# Reshaping a minibinder against an Oceanidesulfovibrio phosphoesterase

The starting design is a 69-residue minibinder that rests two helices and their connecting loop against a phosphoesterase from Oceanidesulfovibrio. Every structure and binding outcome here is a prediction, with no experimental measurement behind it.

Target sequence: MLLAVLSDTHLDHPDARFSAIYDRYLAPADILLHCGDIVSPSMLHHLMMHPDLKAVGGNMDYWGVREMLTDTVSFEAEGFVVGAVHGWGSGHGLAEKVAAAFGQEYDLVCFGHTHVYQHSEIDGIHVVNPGSVTQPRKGPPSIAYVYLEKDEPIRVEVIPLDSM

Starting binder sequence: QSSRMSSEELRKKFLIYYKRLVRLNPNISVKDALDFMKSIGKKLGVSEEDLYEWLEEVLRKYEEFKAAQ

Structure prediction before any mutation:
Amino acid sequence: MLLAVLSDTHLDHPDARFSAIYDRYLAPADILLHCGDIVSPSMLHHLMMHPDLKAVGGNMDYWGVREMLTDTVSFEAEGFVVGAVHGWGSGHGLAEKVAAAFGQEYDLVCFGHTHVYQHSEIDGIHVVNPGSVTQPRKGPPSIAYVYLEKDEPIRVEVIPLDSM
Amino acid sequence: QSSRMSSEELRKKFLIYYKRLVRLNPNISVKDALDFMKSIGKKLGVSEEDLYEWLEEVLRKYEEFKAAQ
Repeated sequence: MLLAVLSDTHLDHPDARFSAIYDRYLAPADILLHCGDIVSPSMLHHLMMHPDLKAVGGNMDYWGVREMLTDTVSFEAEGFVVGAVHGWGSGHGLAEKVAAAFGQEYDLVCFGHTHVYQHSEIDGIHVVNPGSVTQPRKGPPSIAYVYLEKDEPIRVEVIPLDSM
Repeated sequence: QSSRMSSEELRKKFLIYYKRLVRLNPNISVKDALDFMKSIGKKLGVSEEDLYEWLEEVLRKYEEFKAAQ
């Protein structure tokens, strides 16, 4: 099972670049997870073309998007417990704060907010930030692929994207 | 020709958006759900007559969903 994770798209509409990213990397995934800051209704409509979209609200999401989303999501896939939140504050130590907020019943937690790709293992929890599709603060724009197979270790792969 | 979905095909697509919306946020208010579905209908080019009827259907589905919780 393939989970595609993205965050911090910060787009007023799905432009040609995002549409190409969606078709190549996001549409083929079994589950699509967006960790917030989408930000527009037209972007949410585009993401909702995916049959299994999960998404959380971010601090920059427009009013017409924010009401459609929850602050957190939680789900099971291949026997793994997965959570997501956008994140908050300055970003310092945020992966640890996210892990603590969800707790050890979670196998994987995903977040955004910092615009920096990160994969850490904290107290037995995989903690993943996919980075930003449009506005990375370090390195190239990115998404994350997470491979979930029952009774196998979780694998996480960064997918660097072409700049604009 | 390729933009000529039947009314029934368009209705099915419209209602798929409703199902996905409730999955995204099971606690969504009726006002926000109907406002969102109105925006979807406009994006899909649904006639005002069909949109009125299909929003009534969304309201019935919403009431059934909330009654089951």

From the binder's first helix, Tyr17, Arg20, Leu21 and Leu24 cover a patch that includes the target's Met48, Pro51 and Met68. The binder's loop places Asn25 and Ile28 against Met68 as well. Along its second helix, Asp32 meets the target's Glu67, Phe36 spans both methionines, and Phe36, Ile40 and Lys43 all reach the target's His45.

## D32S and K43E

Problem: Binder Asp32 lies against the target's Glu67 and Met68, and binder Lys43 against its His45. What happens when they become serine and glutamate?

Solution: The pair is predicted to boost binding and is carried forward. Ser32 hydrogen-bonds to Glu67, and Glu43 to His45. Removing a negative charge beside Glu67 probably relieves repulsion, though this variant alone cannot divide the credit.

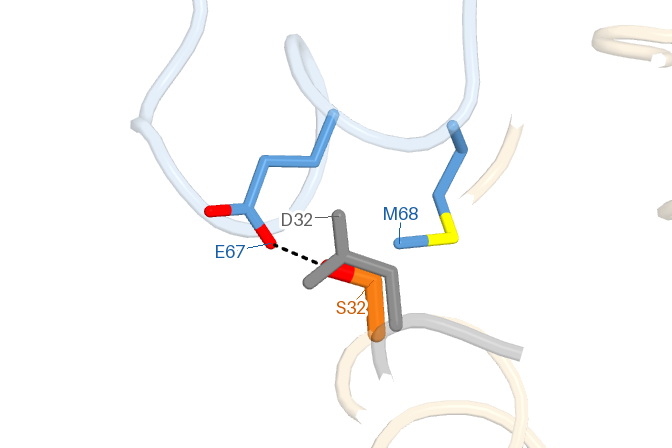
D32S beside target Glu67 and Met68, with the old side chain in gray, the new one in orange and target residues in blue. Only one of the repeated predictions is pictured each time, with dashes for its possible hydrogen bonds; the text counts only contacts that most of the models share.

## Y17M

Problem: In the best design so far, binder Tyr17 touches the target's His45 and Met48. How does methionine compare?

Solution: It is superior by the score, so it stays. Met17 touches only Met48, which binder Leu21 now also reaches. A slimmer, flexible side chain may let the first helix settle more comfortably than the aromatic ring does.

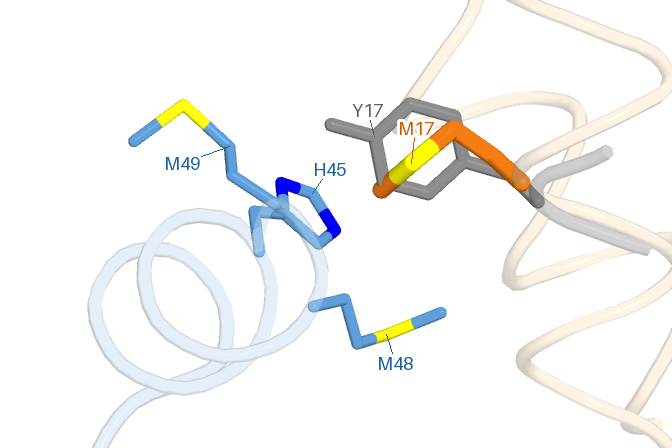
Y17M with target His45, Met48 and Met49.

## M17N and F36M

Problem: Binder Met17 rests on the target's Met48, while binder Phe36 covers its Leu44, Met48 and Met68. What follows from asparagine at 17 and methionine at 36?

Solution: Predicted binding diminishes sharply, and neither mutation is kept. The binder has no reliable placement from which to read new contacts. Thinner hydrophobic cover around Met48 is a plausible cause, but either change could be responsible.

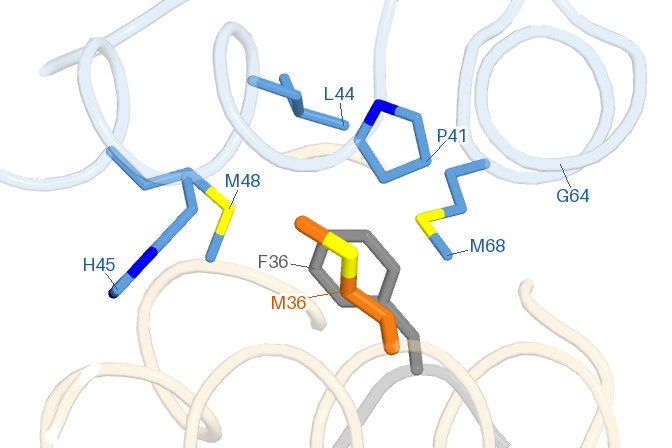
F36M among target residues including Leu44, His45, Met48 and Met68.

## R23W

Problem: Arg23, on the binder's first helix, hydrogen-bonds to the backbone of the target's Pro51. How does tryptophan fare here?

Solution: The variant is far inferior by the score, and arginine remains. Trp23 bonds to the target's Asp52 instead. A rigid ring may suit this loop less well than a long, flexible cation, although the exchanged bond hardly explains so large a drop.

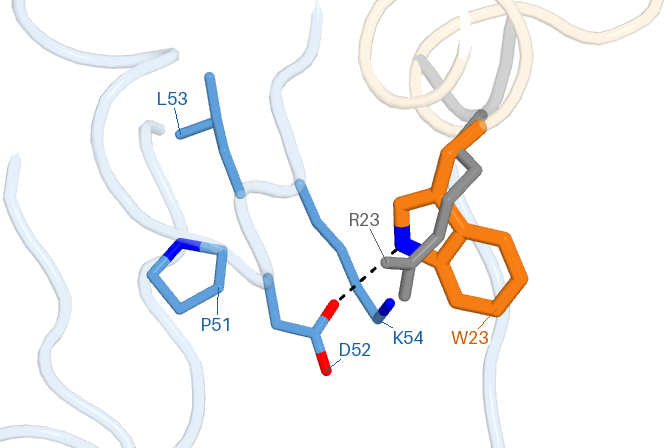
R23W with target Pro51, Asp52, Leu53 and Lys54.

## N25E

Problem: In the binder's loop, Asn25 hydrogen-bonds to the backbone of the target's Glu67 and nestles against its Met68, Leu69 and Thr70. What does glutamate do?

Solution: It is predicted to diminish binding greatly and is dropped. No trustworthy bound arrangement emerges. Glutamate cannot donate a hydrogen bond as an amide can, and it brings negative charge near Glu67; both may contribute.

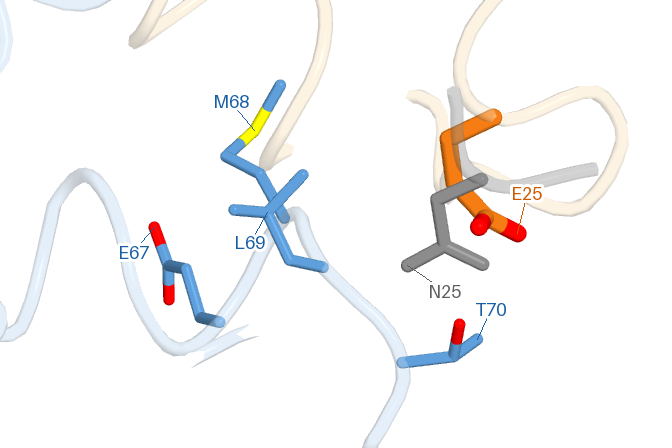
N25E beside target Glu67, Met68, Leu69 and Thr70.

## S32D

Problem: Binder Ser32 hydrogen-bonds to the target's Glu67. What if the original aspartate returns while binder Glu43 stays?

Solution: The reversal is inferior by the score, so serine is retained. Asp32 touches the target's Glu67 and Met68 without the hydrogen bond. This isolates a benefit of serine, probably because a neutral hydroxyl is a better neighbor for a carboxylate than another acid is.

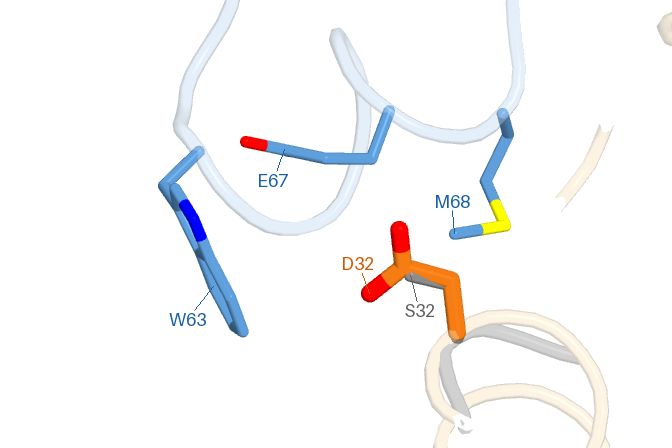
S32D with target Trp63, Glu67 and Met68.

## R20S

Problem: Binder Arg20 hydrogen-bonds to the target's backbone at Met48 and Met49 and leans on its Met48 and Pro51. What is the effect of serine?

Solution: A large loss of binding is predicted, and Arg20 stays. Ser20 keeps the Met48 contacts but misses Met49 and Pro51. Binder Lys13 now touches Met49, while binder Asn25 leaves the target's Thr70. Arginine's reach and multiple hydrogen-bond donors seem well matched to this helix end.

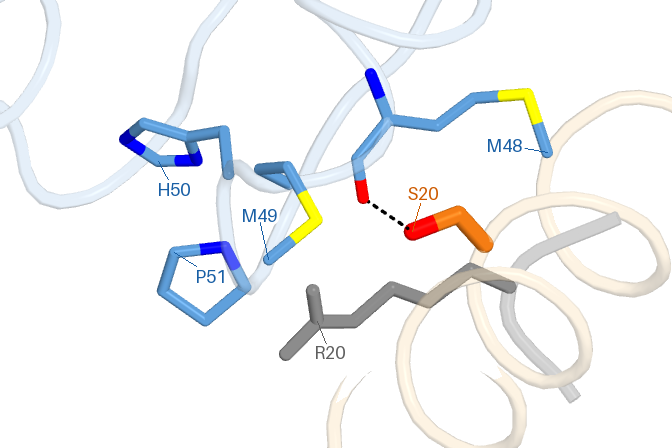
R20S near target Met48, Met49, His50 and Pro51.

## N25S and S32W

Problem: Binder Asn25 lies along the target from Glu67 to Thr70, and binder Ser32 bonds to Glu67. How do serine at 25 and tryptophan at 32 perform?

Solution: By the score they are far inferior, and both are discarded. Ser25 contacts only the target's Met68, bonding to its backbone. Trp32 lies against the target's Trp63, Gly64 and Glu67 without a hydrogen bond, and binder Arg23 releases the target's Pro51. The added bulk apparently cannot offset these losses, though the two effects are inseparable.

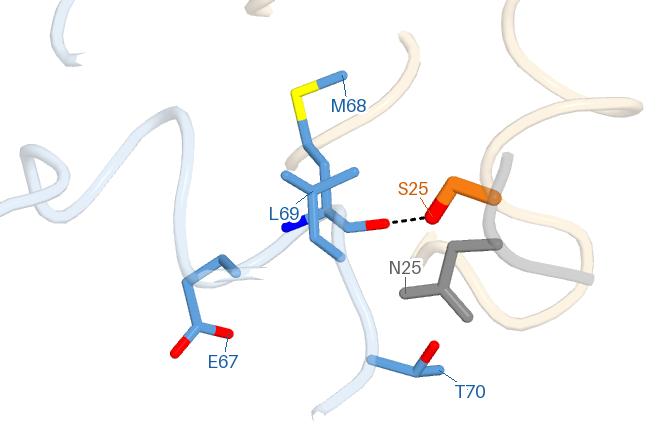
N25S beside target Glu67, Met68, Leu69 and Thr70.

## S32G and F36M

Problem: On the binder's second helix, Ser32 bonds to the target's Glu67, and Phe36 meets its Leu44, Met48 and Met68. What if they become glycine and methionine?

Solution: Together they are predicted to diminish binding severely, so neither is adopted. Gly32 only grazes Met68, and Met36 retains Met68 alone, although binder Glu43 gains the target's Ser42. Reduced packing, the missing hydrogen bond and glycine's tendency to loosen helices could each play a part.

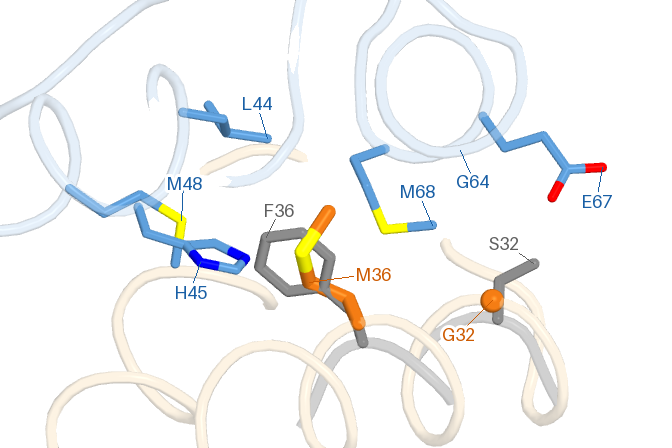
F36M and S32G with target residues including Leu44, Met48, Glu67 and Met68.

## M17Q

Problem: Binder Met17 sits against the target's Met48. How does glutamine, polar but similar in length, compare?

Solution: The two are about level by the score, and methionine stays. Gln17 still touches Met48, suggesting that length and flexibility matter more here than strict hydrophobicity.

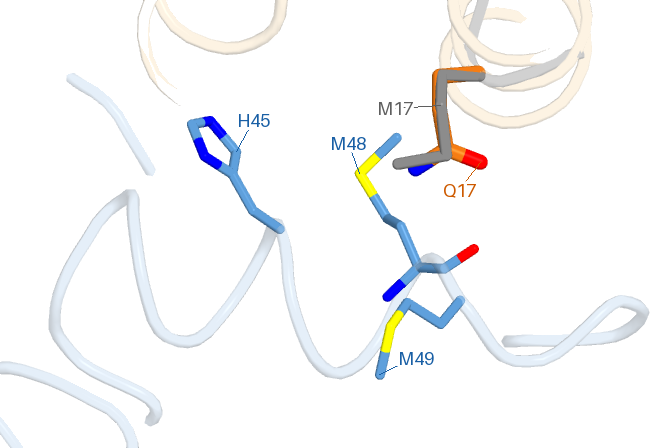
M17Q with target His45, Met48 and Met49.

## N25L and E43A

Problem: Binder Asn25 hydrogen-bonds to the target's Glu67 backbone, and binder Glu43 to its His45. What comes of leucine and alanine in their places?

Solution: The variant is far inferior by the score and is set aside. Its position on the target is too uncertain to describe. Neither new side chain can hydrogen-bond, and N25E makes the loss of asparagine a likely cause, but E43A may contribute.

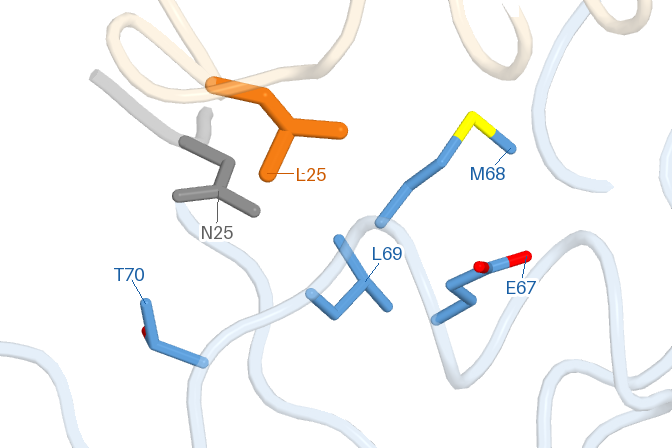
N25L beside target Glu67, Met68, Leu69 and Thr70.

## S29K

Problem: Ser29, in the binder's loop, makes no lasting contact with the target. What does lysine do there?

Solution: It is predicted to boost binding and joins the best design so far. Lys29 has no consistent partner either. Elsewhere, binder Ser32, Phe36 and Leu44 gain packing against the target's Glu67, Pro41 and His45, respectively. The effect may be indirect; the contacts do not show how lysine produces it.

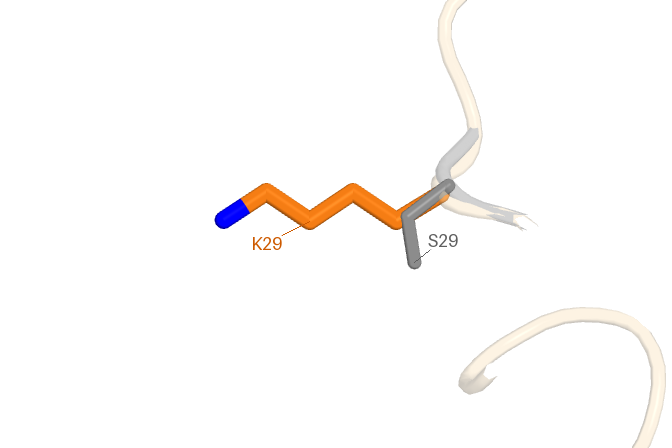
S29K, with no target residue close enough to be drawn.

## K13H

Problem: Lys13, on the binder's first helix, has no regular partner on the target. How does histidine fare?

Solution: Predicted binding is essentially unchanged, and lysine remains. Binder His13 bonds to the target's His45 and touches its Met49, while binder Ile40 reaches its Pro41. However, binder Glu43 and Leu44 both leave His45, so gains and losses may cancel.

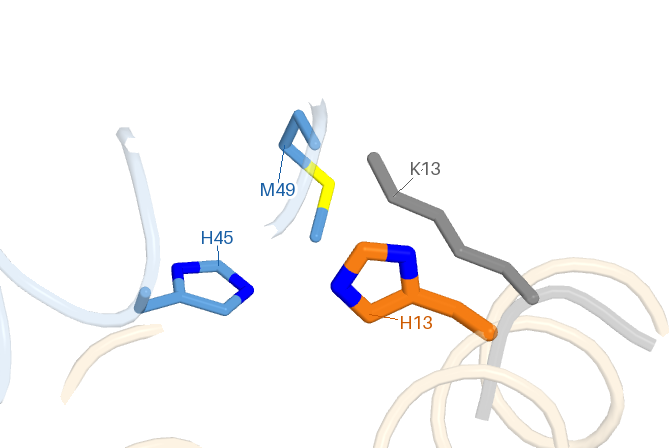
K13H with target His45 and Met49.

## L21W

Problem: Binder Leu21 touches both Met48 and Met68 of the target. What happens with the larger tryptophan?

Solution: Binding is predicted to diminish steeply, so leucine is kept. Trp21 merely brushes the methionines. Binder Arg20 and Asn25 lose their backbone bonds to the target's Met49 and Glu67, respectively, despite new contacts along the binder's second helix. The ring probably fits poorly and shifts the binder.

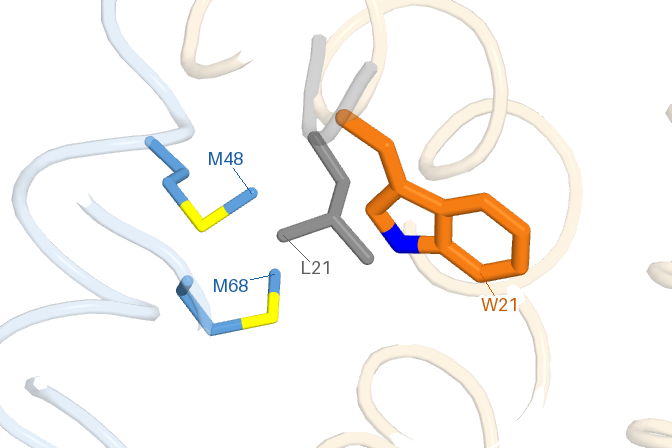
L21W with target Met48 and Met68.

## S32R and F36W

Problem: Binder Ser32 bonds to the target's Glu67, and binder Phe36 covers its Pro41, Leu44, Met48 and Met68. How do arginine at 32 and tryptophan at 36 compare?

Solution: The score places this pair far below the best design so far, and it is dropped. Arg32 forms a salt bridge with Glu67. Trp36 gains the target's His45 and Val65 but loses Met48, and binder Asn25 leaves the target's Thr70. Extra bulk may disturb the fit despite the attractive new contacts, though neither mutation can be singled out.

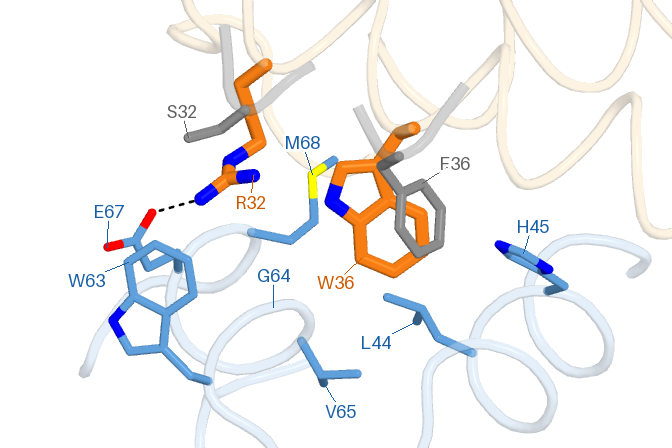
F36W and S32R among target residues including Leu44, His45, Val65, Glu67 and Met68.

## I28V and I40L

Problem: Ile28 in the binder's loop touches the target's Met68, and Ile40 in the binder's second helix touches the target's His45. What follows from valine at 28 and leucine at 40?

Solution: This variant is superior by the score, and both mutations are carried forward. Each residue keeps its partner. His45 gains packing from binder Phe36 and a hydrogen bond from binder Ser39 but loses binder Leu44, while binder Leu21 leaves the target's Met48. The pair may seat the second helix better around His45.

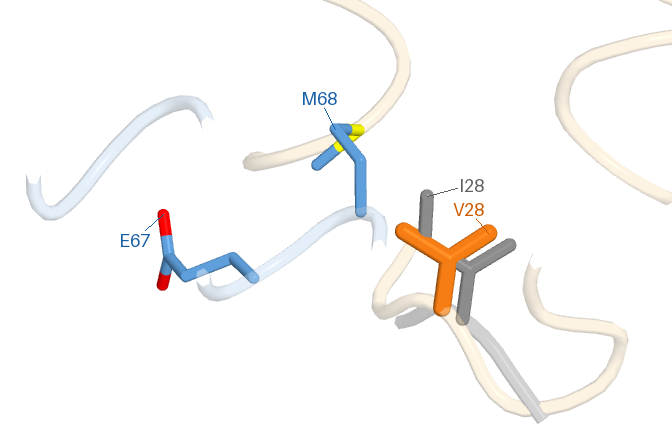
I28V beside target Glu67 and Met68.

## K38R

Problem: Lys38, on the binder's second helix, has no persistent target contact. What does arginine do?

Solution: Little or no change in binding is predicted, and lysine stays. Arg38 also finds no stable partner, so the swap presumably just preserves a positive charge outside the interface.

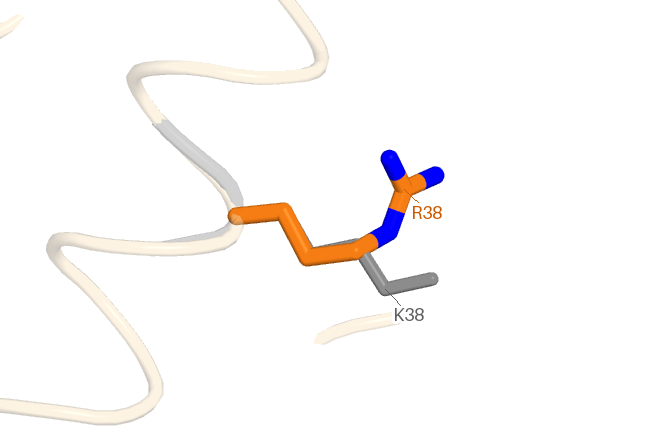
K38R, with no target residue near enough to be drawn.

## The resulting design

The best design overall carries Y17M, I28V, S29K, D32S, I40L and K43E. It is far superior to the start by the score, and its interface is predicted with confidence.

Final binder sequence: QSSRMSSEELRKKFLIMYKRLVRLNPNVKVKSALDFMKSLGKELGVSEEDLYEWLEEVLRKYEEFKAAQ

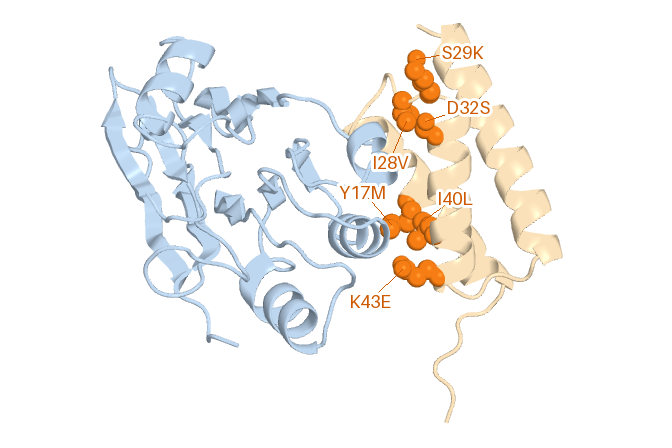
The whole final complex, with the target in pale blue, the binder in pale orange and side chains that differ from the start as orange spheres.

## What this target wants from a binder

The predictions favor closely fitted hydrophobic cover over the target's Met48 and Met68, supplied by binder Leu21, Leu24, Val28 and Phe36. Binder position 17 favors a flexible side chain, with methionine superior to tyrosine and glutamine about level with methionine.

Around this patch, they favor hydrogen bonds to the target's backbone from binder Arg20, Arg23 and Asn25, and a small, neutral serine at 32 facing the target's Glu67. Binder Ser39, Leu40 and Glu43 surround the target's His45, although their separate contributions are untested. Lysine at binder position 29 is favored without any steady contact.

In the binder, the predictions argue against acids at 25 or 32, tryptophan at 21 or 23, and shortening Arg20 to serine. Replacing Phe36 also looks risky, though it is only ever changed alongside another mutation.